A minibinder for a DUF35 domain-containing protein from Bacillota

The surface our binder covers on this DUF35 domain-containing protein consists of an exposed strand edge, a largely hydrophobic sheet face beside it, and the neighboring loops. Every structure and binding outcome here comes from computation, with nothing measured.

Target sequence: MEQRMYAYRCTNCGKLYHPSRLVCRQCGGREFEPVPLEGEGTLVTYTRVYNLPEGFMKPWLTFGIVEFPNGVRVAGQVDKEELALGMKVKATVGIVKEGVGKDYYGFIFK

Starting binder, 88 residues: EDYKEMMKDFMKDLKKEFKKEFGREVEMNYEFDDLSEKDIVARFTMGKKYIVLVLRKKDLKGPEFVKEMLDMIMNFLKMFGFGHIFNQ

Folding the sequences together gives this model.
């Protein structure tokens, strides 16, 4: 089963939002169409945290902001050790944190 | 360069967000330096924990992108259960 994430395009002016909005800030339109956020994006910044809390399998964890070709930027985990700004990363959706009775889904860039 | 003043402002904003979210007892030090002609590396140290951030110098000019970076960092830290991270 494939998990997907979306941006939302105002049908009146074409402005993209992630996450969704009730009213377009650019034109005031109220109708939006979903646009899948998938494929390859560009790594525009990242942060790495060391000395993680108990329960983590790695000595560090990385998050980044990735820009898709349509200009939408999203935050997510980055599952690569060697990083450089501007590199291409592939968007996947997966479990970013496990909880009691639920899992938390988000972007995992590879 | 001009980015050094913008980076100092970013560091102040981040420290302010940390205080607001995690309280007054969080002691935080920060430093930054060039990673390359286009990129900056910054380190935030709180006790034995530290966070490394890598960003482009030009992105400091964009207030909306600066907010996106701050939100990413804060949301990440909240996902870790911030009390555990900053209580050592």
């Amino acid at each position: 089963m494939e998990q997907r994430m979306y941006a939302y395009r105002c049908t009146n002016c074409g402005k993209l939002y992630h996450p969704s909005r009730l009213v377009c800030r650019q034109c005031g339109g109220r109708e939006f169409e979903p646009v899948p956020l998938e494929g390859e994006g560009t790594l525009v910044t990242y942060t790495r945290v060391y000395n993680l809390p108990e329960g983590f399998m790695k000595p560090w964890l990385t998050f980044g902001i990735v820009e898709f070709p349509n200009g939408v930027r999203v935050a997510g985990q980055v599952d690569k050790e060697e990083l450089a700004l501007g590199m291409k990363v592939k968007a996947t959706v997966g479990i970013v944190k496990e909880g009691v009775g639920k899992d938390y889904y988000g972007f995992i860039f590879k | 360069e001009d980015y050094k003043e913008m980076m100092k402002d970013f560091m102040k904003d981040l420290k302010k967000e940390f205080k607001k979210e995690f309280g007054r007892e969080v002691e935080m030090n920060y430093e930054f330096d060039d990673l390359s002609e286009k990129d900056i590396v910054a380190r935030f140290t709180m006790g034995k924990k530290y966070i490394v951030l890598v960003l482009r110098k030009k992105d400091l000019k964009g207030p909306e992108f600066v907010k996106e970076m701050l939100d990413m960092i804060m949301n990440f830290l909240k996902m870790f259960g911030f009390g555990h991270i900053f209580n050592q």

The binder's third strand, K49 to R56, runs along target T45 to N51, joined by backbone hydrogen bonds. Its third helix lays F65, M69, M72, F76 and F80 across the sheet face, while its E68 forms a salt bridge with target R73. All edits are in the binder, and each mutant is built on and compared with the best design so far.

Q: How would binding shift if the binder took on R56→V, D59→E and F76→G?

A: It is predicted to weaken greatly, with no reliable bound structure. Binder F76 normally rests against target V49, L61 and F63, binder R56 hydrogen-bonds to the backbone of target L85, and binder D59 only grazes the target. Glycine removes a hydrophobic ring and favors helices poorly, making it a plausible culprit, though the edits cannot be separated.

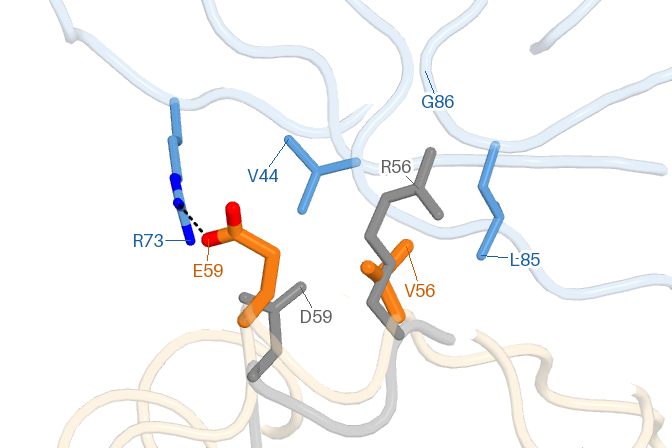
R56→V and D59→E near target V44, R73, L85 and G86, with old side chains gray, new ones orange and target residues blue. Throughout, dashed lines are the polar contacts of just the one model drawn; some don't hold up in repeat predictions, and the text doesn't count them.

Q: Can you tell me whether binding gets worse or better with D39→E and L55→V?

A: Better, by prediction, and both edits carry forward. The longer acid still lies against target L85, and the valine, like the leucine, only brushes target T45 and L85. Binder L53 and R56 actually lose some packing, so the contacts do not explain the gain.

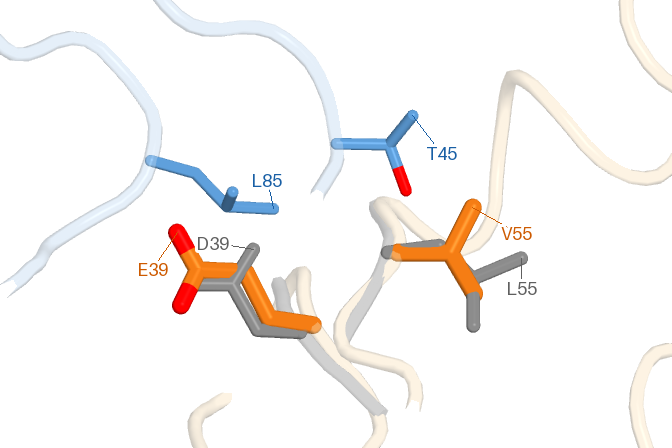
L55→V and D39→E beside target T45 and L85.

Q: Should we consider the I51→S, V52→D, V54→H mutant a downgrade from the best design so far?

A: No, the modelled move is essentially lateral, and the edits are not kept. Serine trades packing against target V49 for hydrogen bonds to target T47 and the R48 backbone. Aspartate loses contact with target Y50, while histidine still meets target Y46 and L85. Binder K48 and Y50 lose backbone bonds, but those at binder 52 and 54 survive, which may explain the tolerance.

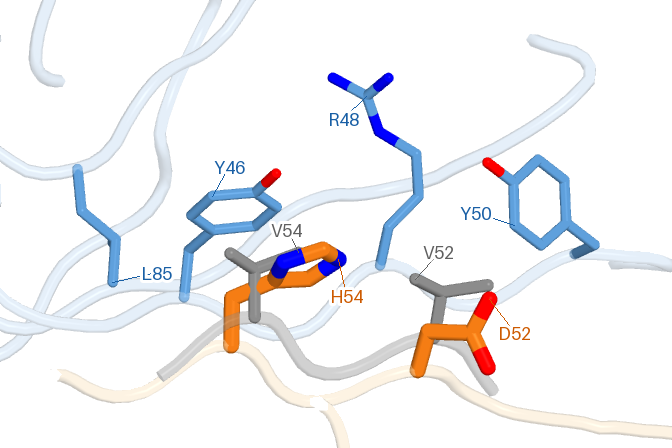
V54→H and V52→D with target Y46, R48, Y50 and L85.

Q: Is the V54→F, E68→W, M72→Y mutant an upgrade or a downgrade?

A: A large predicted downgrade, leaving the binder's placement uncertain. Before the edits, binder V54 touches target Y46 and L85, binder E68 pairs with target R73, and binder M72 nestles among target T47, F63, G64, I65 and A75. A rigid tyrosine may not fit where flexible methionine does, although all three edits add bulk.

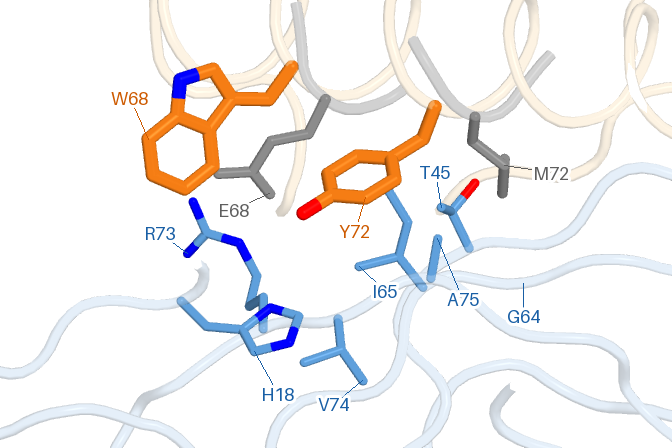
M72→Y and E68→W, laid onto the earlier pose, near target T45, G64, I65, R73 and A75.

Q: Would the E68→Y, I73→Q, I85→Y mutant be a stronger or a weaker candidate?

A: Neither; it seems equivalent in the prediction and is set aside. Binder Y68 exchanges the salt bridge for packing against target I65 and R73 and a hydrogen bond to the target A75 backbone, perhaps an even trade. Binder Q73 keeps its contact with target T47 and adds a hydrogen bond, and binder Y85 meets target P53 as isoleucine does.

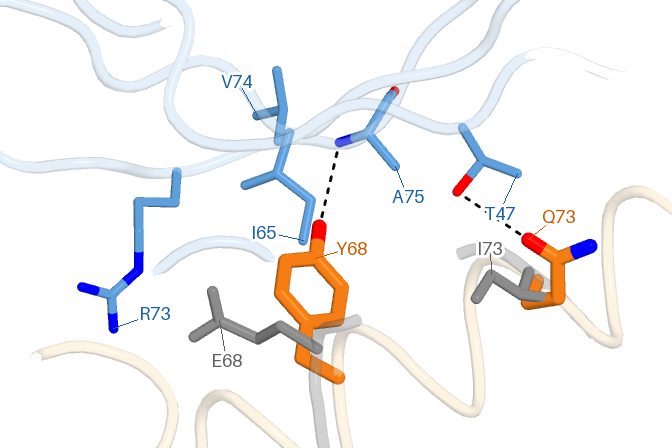
E68→Y and I73→Q with target T47, I65, R73, V74 and A75.

Q: Does combining I51→F, V54→R and F76→L improve binding, or is it a liability?

A: It improves predicted binding, and all three edits carry forward. Binder F51 still covers target V49, binder R54 retains its backbone bonds and its contact with target Y46 and L85, and binder L76 still reaches target V49, L61 and F63. Binder L53 gains contact with target T47, and binder M79 with target F63. The hydrophobic fit may be better overall, but no single edit can claim the credit.

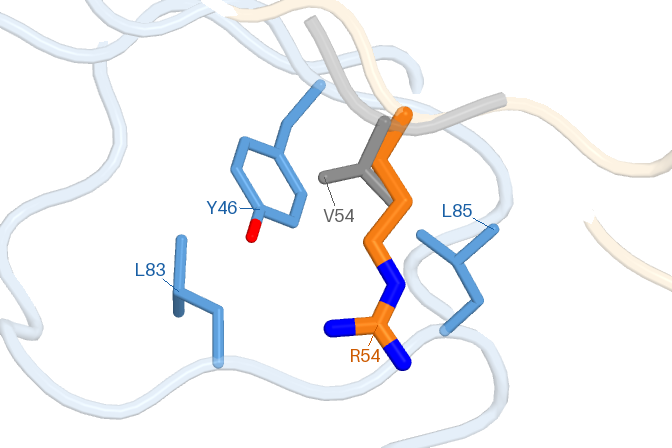
V54→R beside target Y46, L83 and L85.

Q: How would binding shift with E68→W and H84→Y?

A: It is expected to stay about level, so neither edit is kept. Tryptophan gives up the salt bridge and lies over target I65, R73 and V74. Binder 84 extends from touching target P53 to meeting target N51 and L52 too, with hydrogen bonds to the target Y50 and N51 backbones. Losses elsewhere, including binder K49's bond to target N51, may offset this. Tolerance of W68 here suggests that it alone did not sink the earlier mutant containing it.

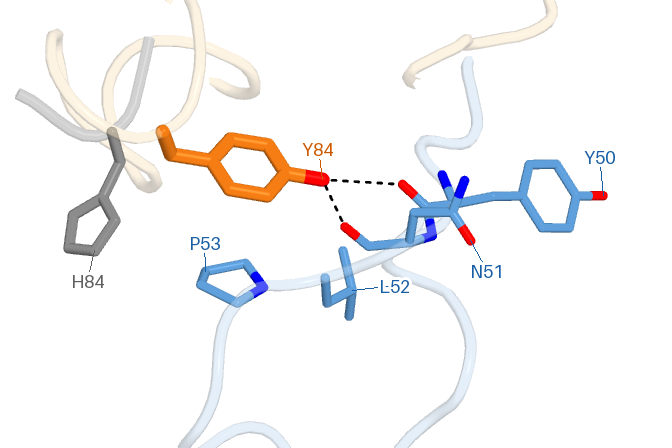
H84→Y alongside target Y50, N51, L52 and P53.

Q: Can you tell me whether binding gets worse or better with E39→F, F65→Y and M72→L?

A: Much worse, the prediction says, and no convincing complex forms. Beforehand, binder E39 touches target L85, binder F65 sits among target V44, T45, I65 and R73, and binder M72 reaches target T47 and F63 to I65. An added hydroxyl at 65 or a branched chain at 72 may upset a close fit, conservative as both edits look.

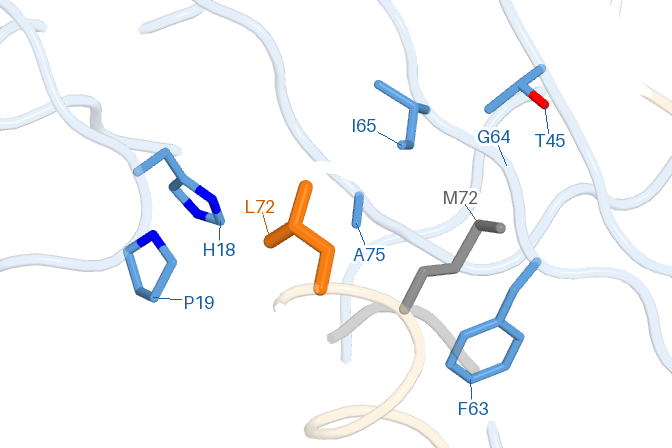
M72→L, laid onto the earlier pose, near target T45, F63, G64, I65 and A75.

Q: Should the R56→A, F65→K, F80→N mutant count as a downgrade?

A: Yes, a severe predicted downgrade, without a dependable bound structure. Binder R56 starts against target V44, binder F65 on the sheet face, and binder F80 against target V49, L52, P53 and F56. Lysine at 65 would bring a positive charge onto hydrophobic surface next to target R73, a likely penalty, though the other edits may contribute.

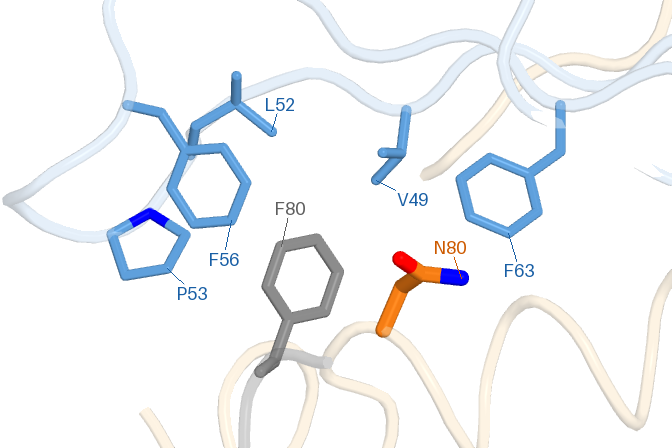
F80→N, laid onto the earlier pose, with target V49, L52, P53, F56 and F63.

Q: Is the I73→R, L76→A mutant an upgrade or a downgrade?

A: A steep computed downgrade, and the binder cannot be placed with confidence. Alanine is probably too short to cover target V49, L61 and F63 as leucine does, echoing the mutant with glycine there. Arginine also puts a long, charged chain where isoleucine meets target T47, so the blame may be shared.

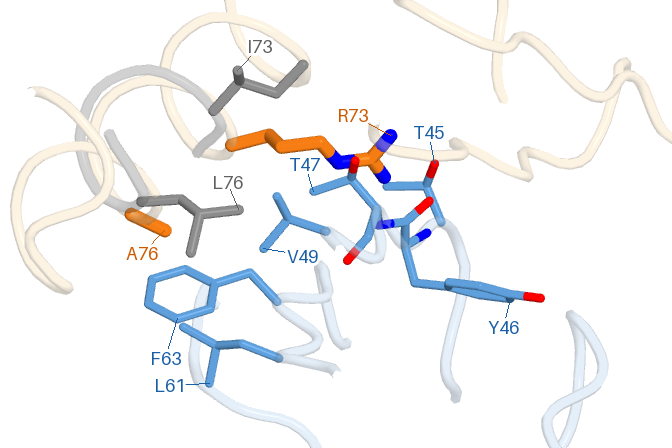
L76→A and I73→R, laid onto the earlier pose, near target T47, V49, L61 and F63.

Q: Would the K48→T, D59→L, M69→D mutant be a stronger or a weaker candidate?

A: Far weaker, it seems from the prediction, which yields no trustworthy complex. Binder K48 and D59 only skim target N51 and V44, respectively, whereas binder M69 leans on target T45. Suspicion therefore falls on the aspartate, since burying a carboxylate strips away its water at considerable cost.

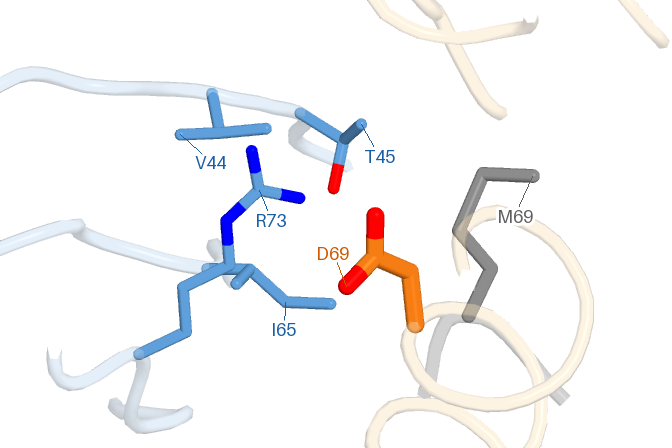
M69→D with target V44, T45, I65 and R73.

Q: Does pairing F51→E with L53→N improve binding, or is it a liability?

A: It is a major predicted liability, with no clear bound arrangement. Binder F51 and L53 cover target V49 and T47, respectively, and both become polar. Serine is tolerated at 51 in an earlier mutant, so the trouble may be the charge there, the loss of leucine at 53, or both.

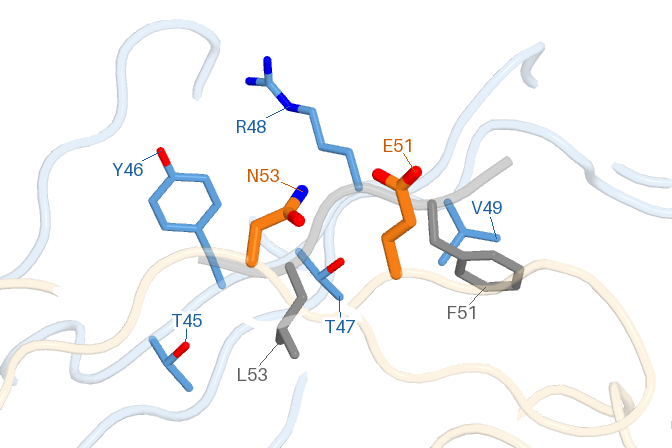
L53→N and F51→E along target T45 to V49.

Q: How would binding shift if the binder took on K49→M, M79→K and F80→H?

A: It is predicted to hold about steady, and the edits are dropped. Binder M49 swaps a hydrogen bond to the target N51 backbone for contact with target V49 and P53. Binder K79 loses methionine's packing but keeps its backbone bond to target K97. Binder H80 shifts to target F63 and V96 while binder F82 takes over target L52 and P53, which may compensate.

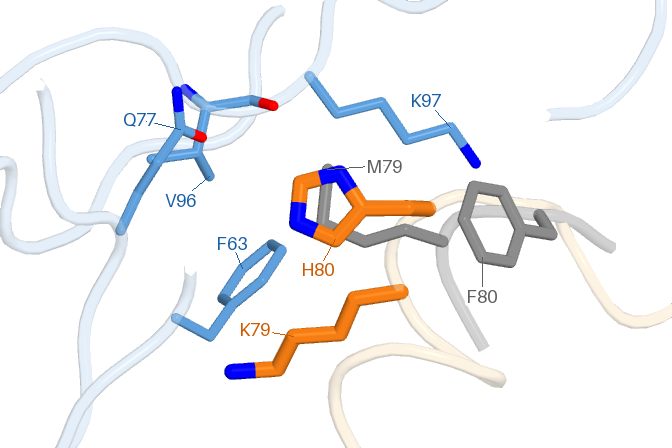
F80→H and M79→K near target F63, Q77, V96 and K97, with the old binder laid onto the new pose.

Q: Can you tell me whether binding gets worse or better with Y50→R and V52→L?

A: Most likely neither, as modelled, so the best design so far stands. Arginine loses the packing against target Y50 but adds a backbone bond to target N51, and leucine gains contact with target Y46. Both preserve the strand pairing, which probably matters more here than the side chains do.

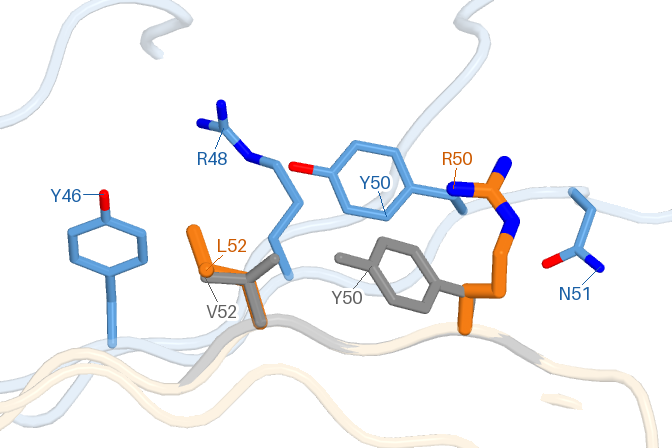
V52→L and Y50→R beside target Y46, R48, Y50 and N51.

Q: Should we regard the K49→A, M79→V mutant as a downgrade?

A: No, it is a lateral move by prediction, and is not adopted. Alanine loses the bond to target N51. Valine holds on to target K97 but no longer reaches target F56, L61 or F63. Binder F82 again picks up target L52 and P53, possibly cushioning the losses.

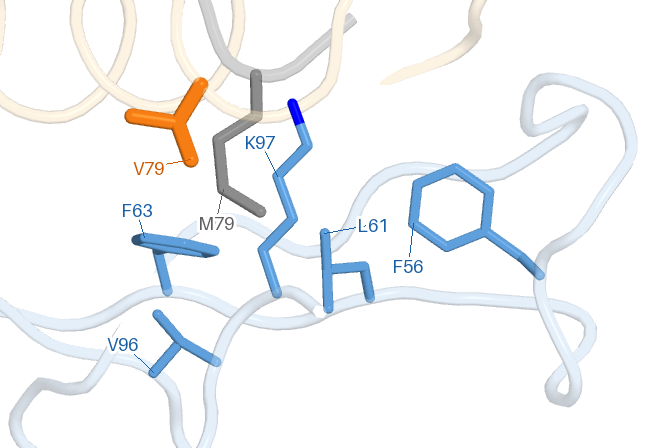
M79→V with target F56, L61, F63, V96 and K97.

Q: Is the F51→D, V52→H, R56→I mutant an upgrade or a downgrade?

A: A large modelled downgrade, with no credible docking. Originally binder F51 covers target V49, binder V52 makes backbone bonds to target T47 and R48, and binder R56 touches target V44. Position 52 accepts quite different side chains in other mutants, so an acid at 51 against a hydrophobic valine is again a suspect, though not an isolated one.

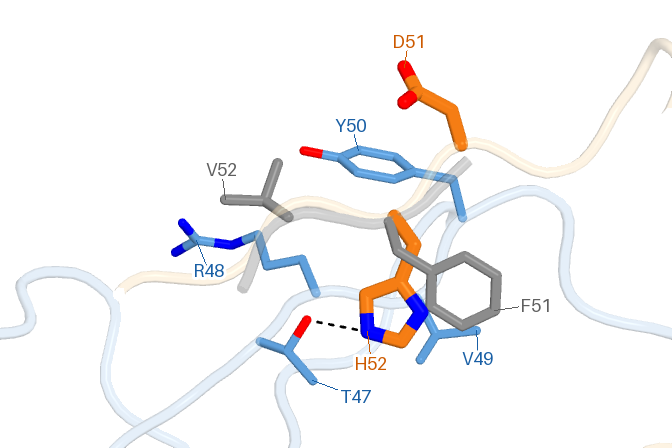
V52→H and F51→D along target T47 to Y50.

Q: Would the K49→M, R54→V, L76→F mutant be a stronger or a weaker candidate?

A: Stronger, by prediction, and all three edits carry forward. Methionine replaces the bond to target N51 with hydrophobic contact to target V49 and P53. The other edits restore starting residues: valine keeps arginine's contacts, and phenylalanine meets target V49 and F63 while exchanging target L61 for L52. Since K49→M also appears in a neutral mutant, any benefit from it may depend on its company.

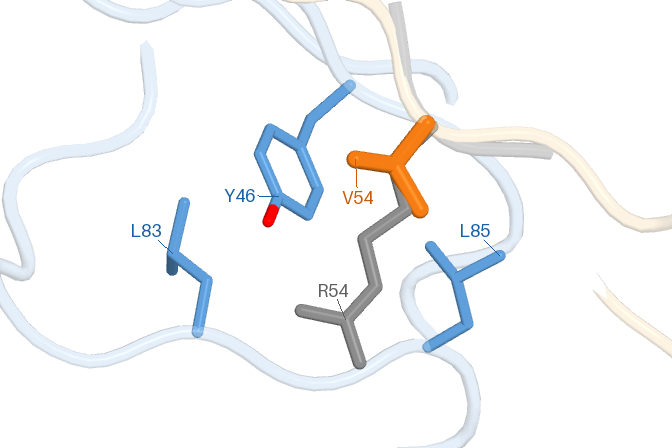
R54→V beside target Y46, L83 and L85.

Q: Does pairing R56→F with M79→K improve binding, or is it a liability?

A: It is a predicted liability and is not kept. Binder F56 gains contact with target L85, but binder K79 loses both the packing against target V96 and K97 and the backbone bond to the latter. That bond survives in the neutral mutants with lysine or valine at 79, so its loss, or the edit at 56, may make the difference.

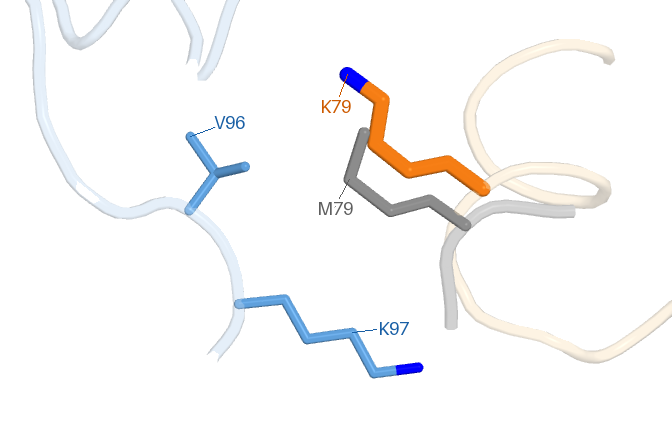
M79→K next to target V96 and K97.

The best design overall carries D39→E, K49→M, I51→F and L55→V. It ranks far above the start in predicted binding, and its interface is modelled with confidence.

Final binder: EDYKEMMKDFMKDLKKEFKKEFGREVEMNYEFDDLSEKEIVARFTMGKMYFVLVVRKKDLKGPEFVKEMLDMIMNFLKMFGFGHIFNQ

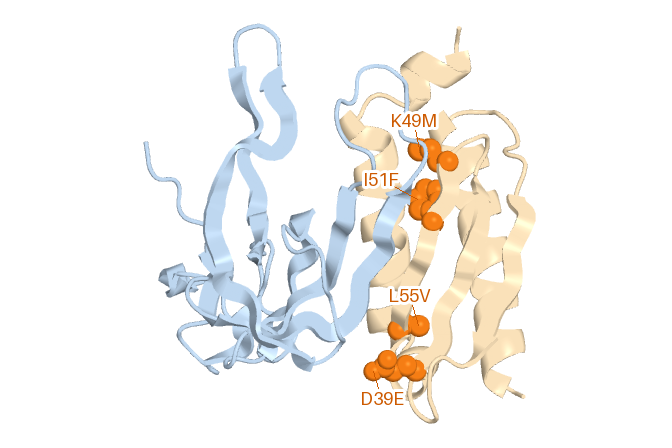
The whole final complex, with the target pale blue, the binder pale orange and side chains that differ from the start as orange spheres.

What does this target want from a binder? The predictions favor a strand paired with the target's edge through the backbone of binder 50, 52 and 54, where side chains can vary considerably. They favor hydrophobic residues in between, with binder M49, F51 and L53 covering target P53, V49 and T47. On the helix, they favor F65, M69 and M72 against the sheet face, leucine or phenylalanine at 76, and a backbone bond from 79 to target K97. Binder 68 can be either an acid or an aromatic beside target R73.

The warnings are inferences, since every mutant combines edits. The predictions lean against acids at binder 51 or 69, lysine at 65, tiny residues at 76, and replacing M72. Mutants that replace binder R56 also all fare worse, though its own role remains unclear. Above all, they favor keeping the strand paired and the hydrophobic face beside it snugly covered.